The starting design was a 64-residue minibinder that laid two helices against a helical face of its target, DNA protection during starvation protein 2. All structures and binding effects described here are computational predictions rather than laboratory measurements.

Target sequence: MNQTAAALTTDAKTAIADALNQCVAETAVTTMLAQNFHWNVKGMGFGPLHDLFQKIYEDHFVAQDDLAERIRALDVHAEGMLAGMLKRSKINEHDGHANDKEMIRIMMEAQETLASTIAGAGQLAADHGDTLTEDLCIARGTEHEKFAWFLRAHLAG

Starting binder sequence: RIYTLEEEAAEGSRLIRRMLARGPKMTPKDRESIEEIKEFMEARGYTFDEKKGRFIPIEEYEAQ

Predicted complex (target, then binder):
């Protein structure tokens, strides 16, 4: 299967990159959401949750660059304005006034939304034979499922 | 809904198997994630049995 950007049509590059720009936007919003929760988490789960939220935003900060660089490899502009990211994102900001269980639920839902968004981008890439984008999306999706799993486990106990 | 610890162990096992299934494509990040999942479950009394490809209670593993 051809994996290079040079083999893709301009229409395919545009469509895939638009899907990846959605992923960048949602990853960026979730990065800040995790950092906000890291600052503000309280309760019985403070230590482990404080650490988990930090692991999430550190992972997601790096992931933004990985996704944006793939957009540039497709010769499309990566969208880096905060206002644009918020407008694209299906994941909402939160003011950080929540107890530990609500923070867990909000972040778990954000991870599930991200996993869904990245899976859509991965399927679109697969449909066009863009194996490099597909592989990136599979790797990101696995990370989001892992984080949702960690969050769910903390919610249980 | 709230999952049991056994259900969480089963899901953790599935995630590790998915990463291991990548074979030559497995990345340092995948290996870090596997270790994170293992550490989380070990703190909760489960160890990953490489032969069975799943988490089992530590006392069961030690009895083998």
């Amino acid at each position: 299967m051809n994996q290079t950007a040079a083999a893709l049509t301009t229409d395919a590059k545009t469509a895939i990159a638009d899907a990846l720009n959605q992923c960048v936007a949602e990853t960026a919003v979730t990065t800040m959401l995790a950092q906000n929760f890291h600052w503000n988490v309280k309760g019985m789960g403070f230590g482990p949750l404080h650490d988990l939220f930090q692991k999430i935003y550190e992972d997601h900060f790096v992931a933004q660059d990985d996704l944006a660089e793939r957009i540039r490899a497709l010769d499309v502009h990566a969208e880096g304005m905060l206002a644009g990211m918020l407008k694209r994102s299906k994941i909402n900001e939160h003011d950080g006034h929540a107890n530990d269980k609500e923070m867990i639920r909000i972040m778990m839902e954000a991870q599930e939304t991200l996993a869904s968004t990245i899976a859509g981008a991965g399927q679109l890439a697969a449909d066009h034979g863009d194996t490099l984008t597909e592989d990136l999306c599979i790797a990101r999706g696995t990370e989001h499922e892992k984080f949702a799993w960690f969050l769910r486990a903390h919610l249980a106990g | 809904r709230i999952y049991t610890l056994e259900e969480e162990a089963a899901e953790g096992s599935r995630l590790i198997r998915r990463m291991l299934a990548r074979g030559p494509k497995m990345t340092p990040k995948d290996r870090e994630s596997i270790e994170e999942i293992k550490e989380f479950m070990e703190a909760r009394g489960y160890t990953f049995d490489e032969k069975k490809g799943r988490f089992i209670p530590i006392e069961e593993y030690e009895a083998q």

The binder's first helix ran past target T142, E145 and W149, while its second covered target E143, K146 and F150. Binder L15, I37, F40 and M41 gathered around target W149, and salt bridges reached outward to target D59 and D135. Each design was made by mutating the incumbent, the best binder so far, and was compared with it.

## Design 1: E8R

Binder E8, in the first helix, hydrogen-bonded to target W149 and rested against R152 and A153. Reversing its charge was predicted to be damaging. Arginine kept a backbone hydrogen bond to W149 and added a bond to the A153 backbone, but left R152. A positive side chain may have been unwelcome beside that target arginine.

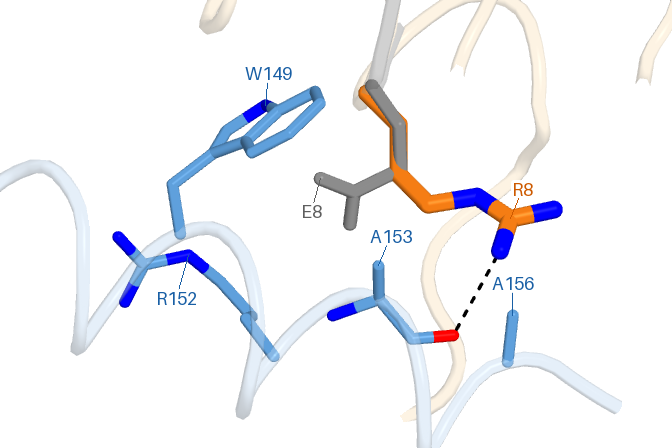
E8R beside target W149, R152 and A153, with the old side chain gray, the new one orange and target residues blue. In every panel, a dashed line is a polar contact in that particular model; only those that persist from model to model count as bonds in the text.

## Design 2: S33R

Binder S33, in the second helix, hydrogen-bonded to target E143 and K146. The predicted effect of S33R was strongly negative. Although arginine formed a salt bridge with E143, binder K25 and K29 lost theirs with target D135 and D59. The long side chain probably crowded a site suited to a small one.

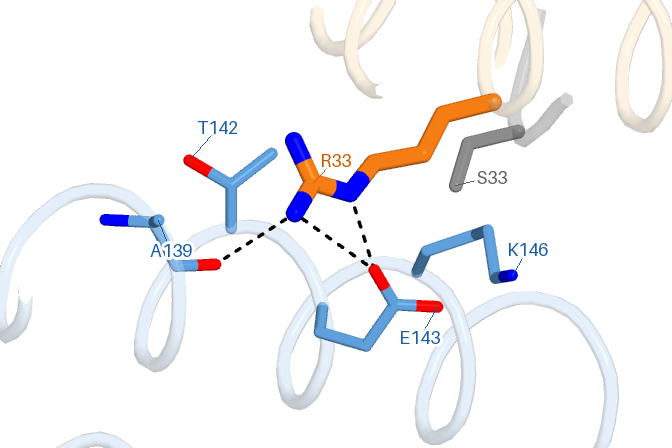
S33R among target A139, T142, E143 and K146.

## Design 3: K25H

Binder K25, in the loop between the helices, formed a salt bridge with target D135. Histidine was predicted to be tolerated, without displacing the incumbent. It made no lasting target contact, but binder R22 took over the bridge, which may have compensated.

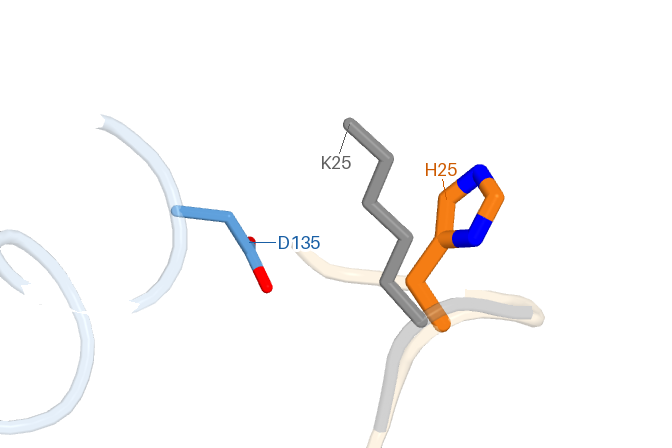
K25H near target D135.

## Design 4: E7D

Binder E7, in the first helix, had no stable contact with the target. Shortening it was predicted to be neutral, and the incumbent stayed. Aspartate also remained clear of the target, so the position seemed to matter little despite some shifts in other contacts.

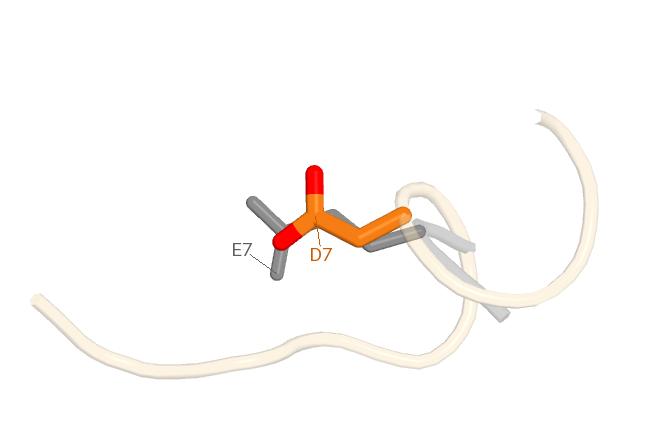
E7D, with no target residue close enough to draw.

## Design 5: R14E/L15F/K29R/E36V

Binder R14, K29 and E36 formed salt bridges with target E145, D59 and K146, respectively, while binder L15 nestled against target E145, K146 and W149. Together the mutations were predicted to be severely damaging, and the binder could not be placed reliably. Removing two complementary charges while enlarging a central residue may have been too disruptive, but the effects could not be separated.

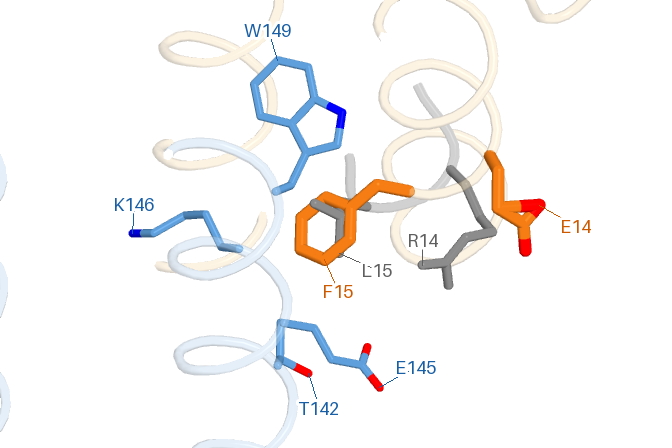
L15F and R14E beside target T142, E145, K146 and W149.

## Design 6: K25R

This mutation exchanged the binder's loop lysine, paired with target D135, for another basic residue. It was predicted to be advantageous and gave a new incumbent. R25 kept the bridge, binder R22 joined it, and the backbone of binder R1 hydrogen-bonded to target R152. Arginine's broad guanidinium group pairs well with carboxylates, and two arginines probably held D135 better than one basic residue had.

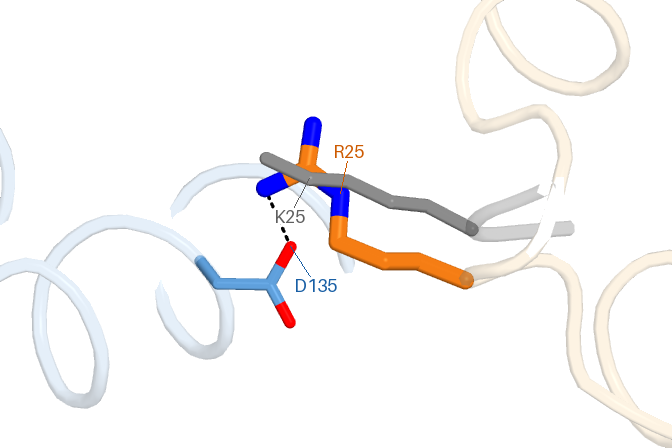
K25R next to target D135.

## Design 7: E8W/L15Y/R18N/R25K

In the incumbent, binder E8 and L15 flanked target W149, binder R18 engaged target T142 and E145, and binder R25 paired with target D135. The combination had a strongly negative predicted effect. Binder W8 lay against W149, but Y15 lost target K146, and neither N18 nor K25 held a partner. Lost salt bridges and extra bulk at position 15 were both plausible causes.

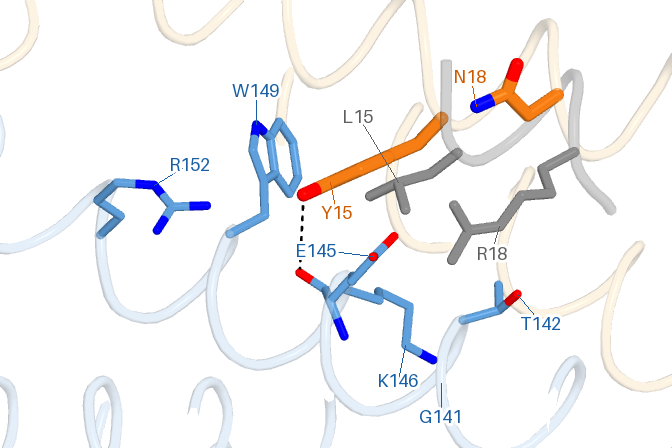
L15Y and R18N near target T142, E145, K146 and W149.

## Design 8: L15F

Here only binder L15, seated among target E145, K146 and W149, was changed. Phenylalanine was predicted to be highly damaging. It touched the same three residues, yet binder M19 lost target T142, and binder R1 and I2 lost target R152 and A156. The larger ring may have shifted the first helix, at the expense of contacts elsewhere.

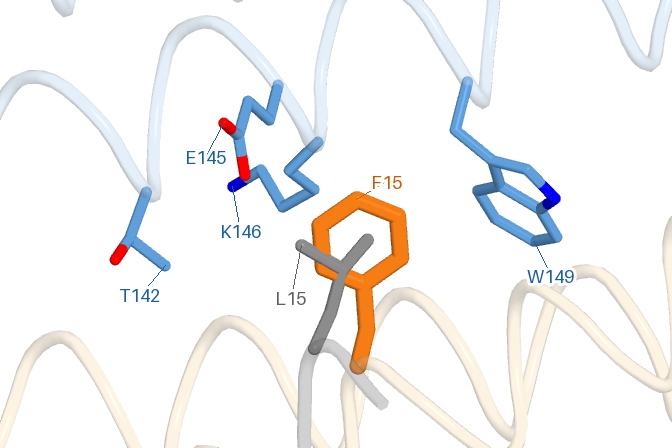
L15F against target T142, E145, K146 and W149.

## Design 9: M19F

Binder M19, one helical turn further along, lay against target T142. An aromatic ring here was predicted to be tolerated, and the incumbent was retained. F19 covered both T142 and target E143, but several contacts disappeared, including the bridge from binder R25 to target D135. Gains and losses apparently balanced.

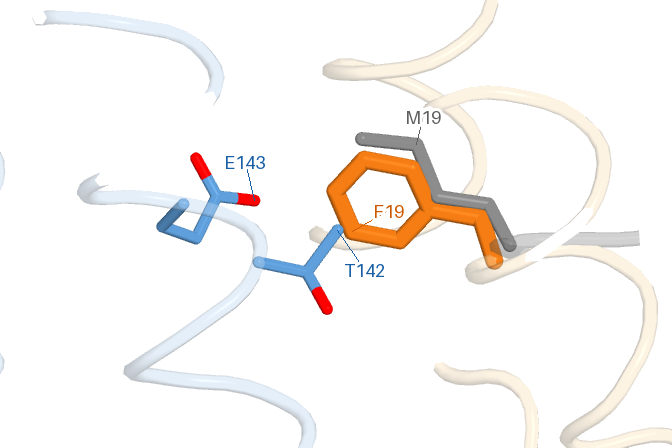
M19F over target T142 and E143.

## Design 10: E8L/E11D/M19F/D30Q

Binder E8 touched target W149 and A153, and binder M19 touched target T142. Binder E11 leaned on W149 close to the acidic target E145, while binder D30 sat near the acidic target E143. The predicted effect was positive, and this design became the incumbent.

Binder L8 preserved the glutamate's contacts, F19 extended to E143, and D11 and Q30 only grazed the target. Relief of repulsion between acidic groups was a likely contributor, as was a nonpolar residue beside A153. M19F alone had been neutral, and no single mutation could be credited.

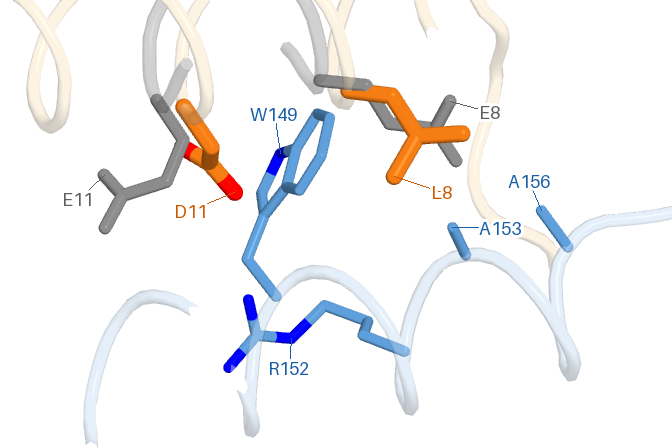
E8L and E11D near target W149, R152, A153 and A156.

## Design 11: L15T/E36D

Binder L15 lay against target E145, K146 and W149, and binder E36 paired with K146 while touching target F150. Shortening both was predicted to be severely damaging. T15 made no persistent contact, and D36 kept F150 but lost the salt bridge. Both side chains seemed too short for their former roles.

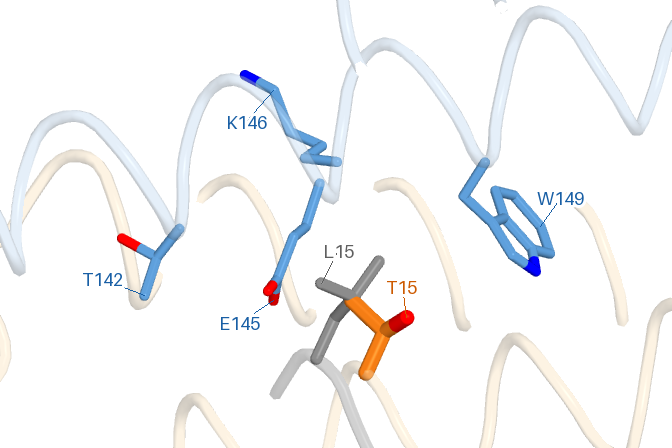
L15T facing target T142, E145, K146 and W149.

## Design 12: S33L/M41F

In the binder's second helix, S33 hydrogen-bonded to target E143 and K146, and M41 rested on target W149. The predicted effect was sharply negative, with no dependable binding arrangement. Leucine cannot replace serine's hydroxyl bonds, and crowding at position 33 would fit the S33R result, although M41F may also have contributed.

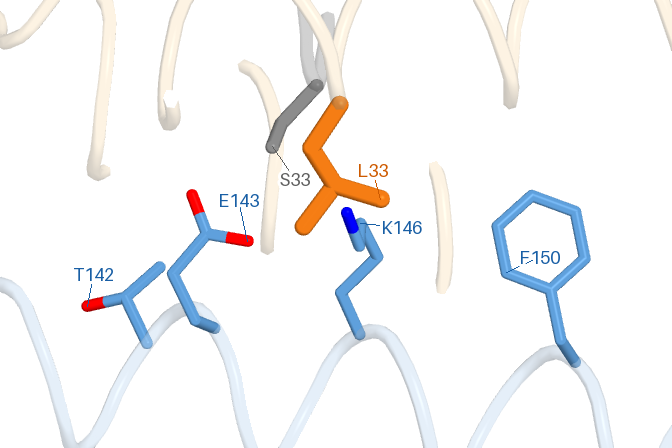
S33L, with the variant laid onto the earlier design's pose, beside target T142, E143, K146 and F150.

## Design 13: Y3F/L15E

Binder Y3, in the N-terminal loop, lay against target R152 and hydrogen-bonded to it, while binder L15 occupied its site by target W149. This pair was predicted to be highly damaging. F3 stayed against R152 without the hydrogen bond. E15 lost target K146 and W149 and brought negative charge to target E145, probably the greater cost.

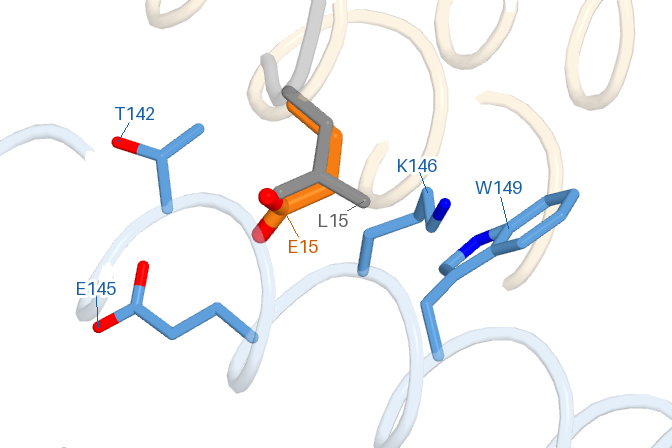
L15E near target T142, E145, K146 and W149.

## Design 14: D11W/L15I

Binder D11 merely brushed target W149 and R152, whereas binder L15 pressed against target E145, K146 and W149. The two mutations were predicted to be advantageous and were carried forward in a new incumbent.

Binder W11 spread across target E145, A148, W149 and R152 and hydrogen-bonded to E145. I15 preserved leucine's contacts, and binder R1 and I2 regained theirs. An indole offers both a broad nonpolar face and a hydrogen-bond donor, making tryptophan the likelier source of the gain, though neither mutation was tested alone.

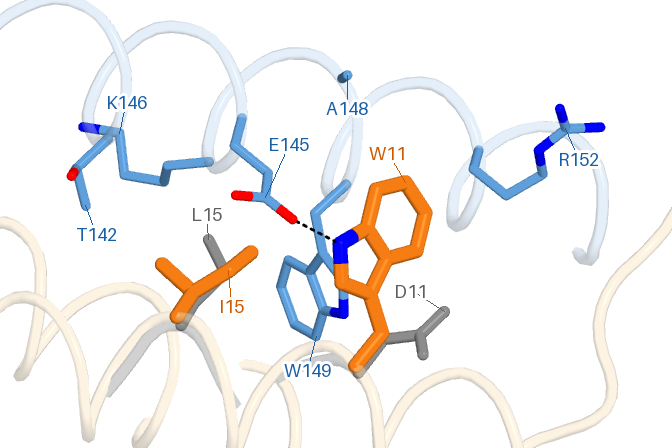
L15I and D11W against target E145, K146, A148, W149 and R152.

## Design 15: I2V/K29R/E36D/F40M

Binder I2 touched target A156, K29 bridged to target D59 and E143, E36 paired with target K146, and F40 covered target W149, F150 and A153. The set had a large negative predicted effect. Binder V2 and M40 kept their partners, but R29 lost E143 and D36 again failed to bridge to K146. Those losses may explain the result, together with removal of the ring at position 40.

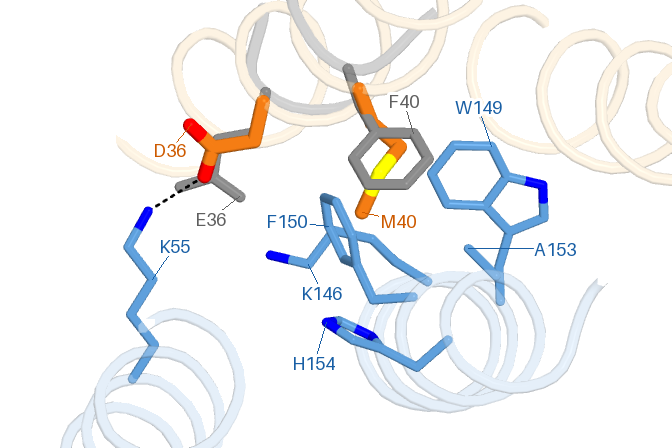
F40M and E36D near target K146, W149, F150 and A153.

## Design 16: F19E

Binder F19 covered target T142 and E143. Glutamate in its place was predicted to be severely damaging. It hydrogen-bonded to T142 but left E143, and binder R18 lost its own bond to T142. Since methionine and phenylalanine had both been accommodated, this position probably needed nonpolar surface rather than another acid beside an acidic patch.

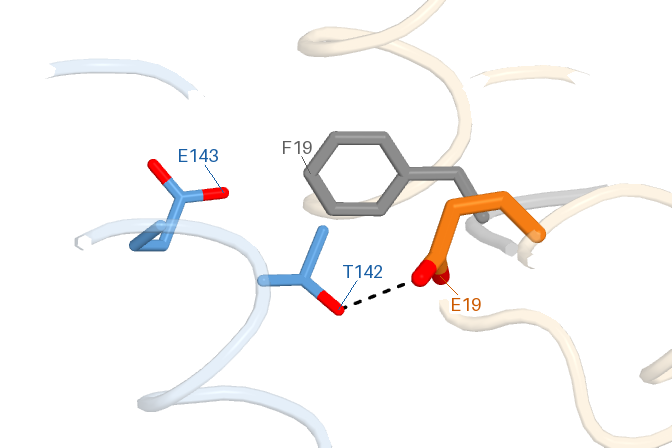
F19E beside target T142 and E143.

## Design 17: I15Q

Binder I15 sat against target E145, K146 and W149. For glutamine, the predicted effect was strongly negative. Q15 exchanged all that packing for a hydrogen bond to the backbone of target T142, and binder W11 lost its bond to E145. A polar amide was apparently a poor substitute for a compact hydrocarbon.

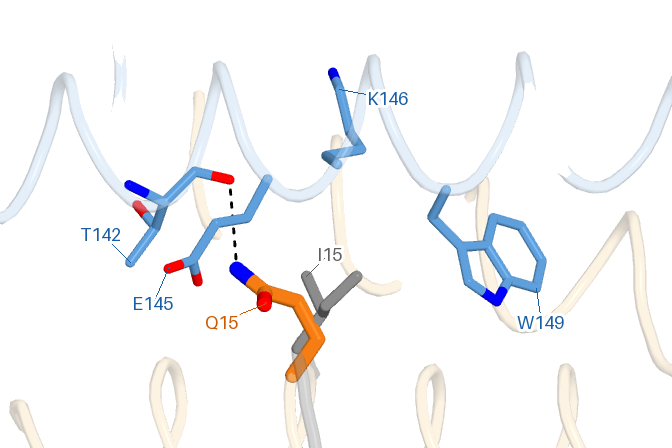
I15Q among target T142, E145, K146 and W149.

## Design 18: W11I/R14V

Binder W11 spanned target E145, A148, W149 and R152, while binder R14 by now scarcely reached E145. Replacing both was predicted to be damaging. I11 touched only W149, and V14 had no lasting partner. Because R14 had made so little contact, losing the indole was the more probable cause.

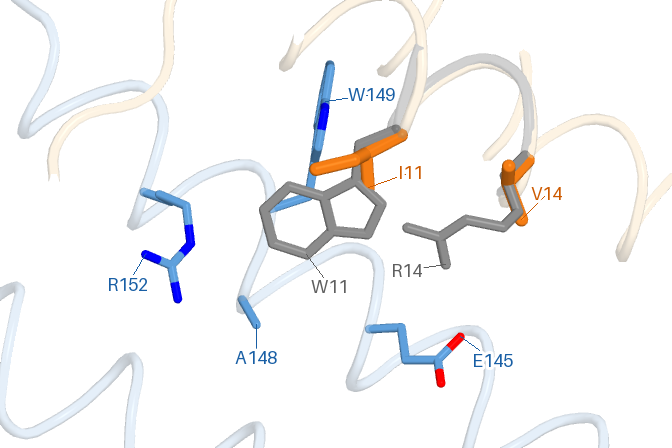
W11I and R14V near target E145, A148, W149 and R152.

## Design 19: W11R/I15K

Binder W11 and I15 together covered target E145 and W149 and their neighbors. Making both basic was predicted to be highly damaging, and no reliable placement emerged. Any attraction to E145 presumably could not offset the lost nonpolar surface and the proximity of target K146 and R152.

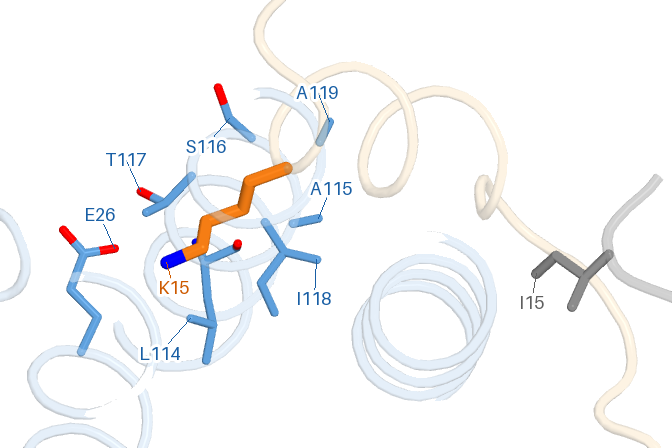
I15K, with the variant laid onto the earlier design's pose, shown with target E26 and L114 through A119.

## What the predictions favor

Design 14 was the best overall, with a confidently modelled interface and a large predicted advantage over the start. It carried E8L/E11W/L15I/M19F/K25R/D30Q.

Final binder sequence: RIYTLEELAAWGSRIIRRFLARGPRMTPKQRESIEEIKEFMEARGYTFDEKKGRFIPIEEYEAQ

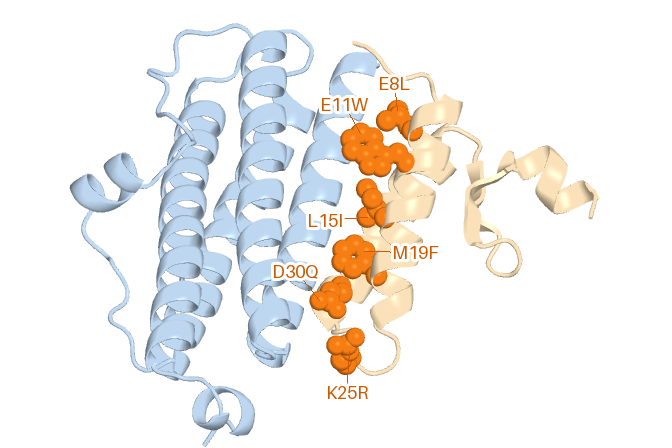
The final complex, with the target pale blue, the binder pale orange and side chains that differ from the start as orange spheres.

The predictions favored a nonpolar enclosure around target W149, built from binder L8, W11, I15, I37, F40 and M41. Position 15 called for leucine or isoleucine, as every design with an aromatic, polar or charged residue there fared much worse. Position 11 appeared best served by tryptophan, and position 19 by methionine or phenylalanine against target T142.

Around this core, the predictions favored complementary polar groups: binder R18 for target E145, R22 and R25 for target D135, K29 for target D59 and E143, and the full reach of E36 for target K146. A small serine at binder position 33 fitted between target E143 and K146. The features to avoid were bulk at binder positions 15 and 33, arginine at position 8 beside target R152, and acidic side chains facing target E143 and E145.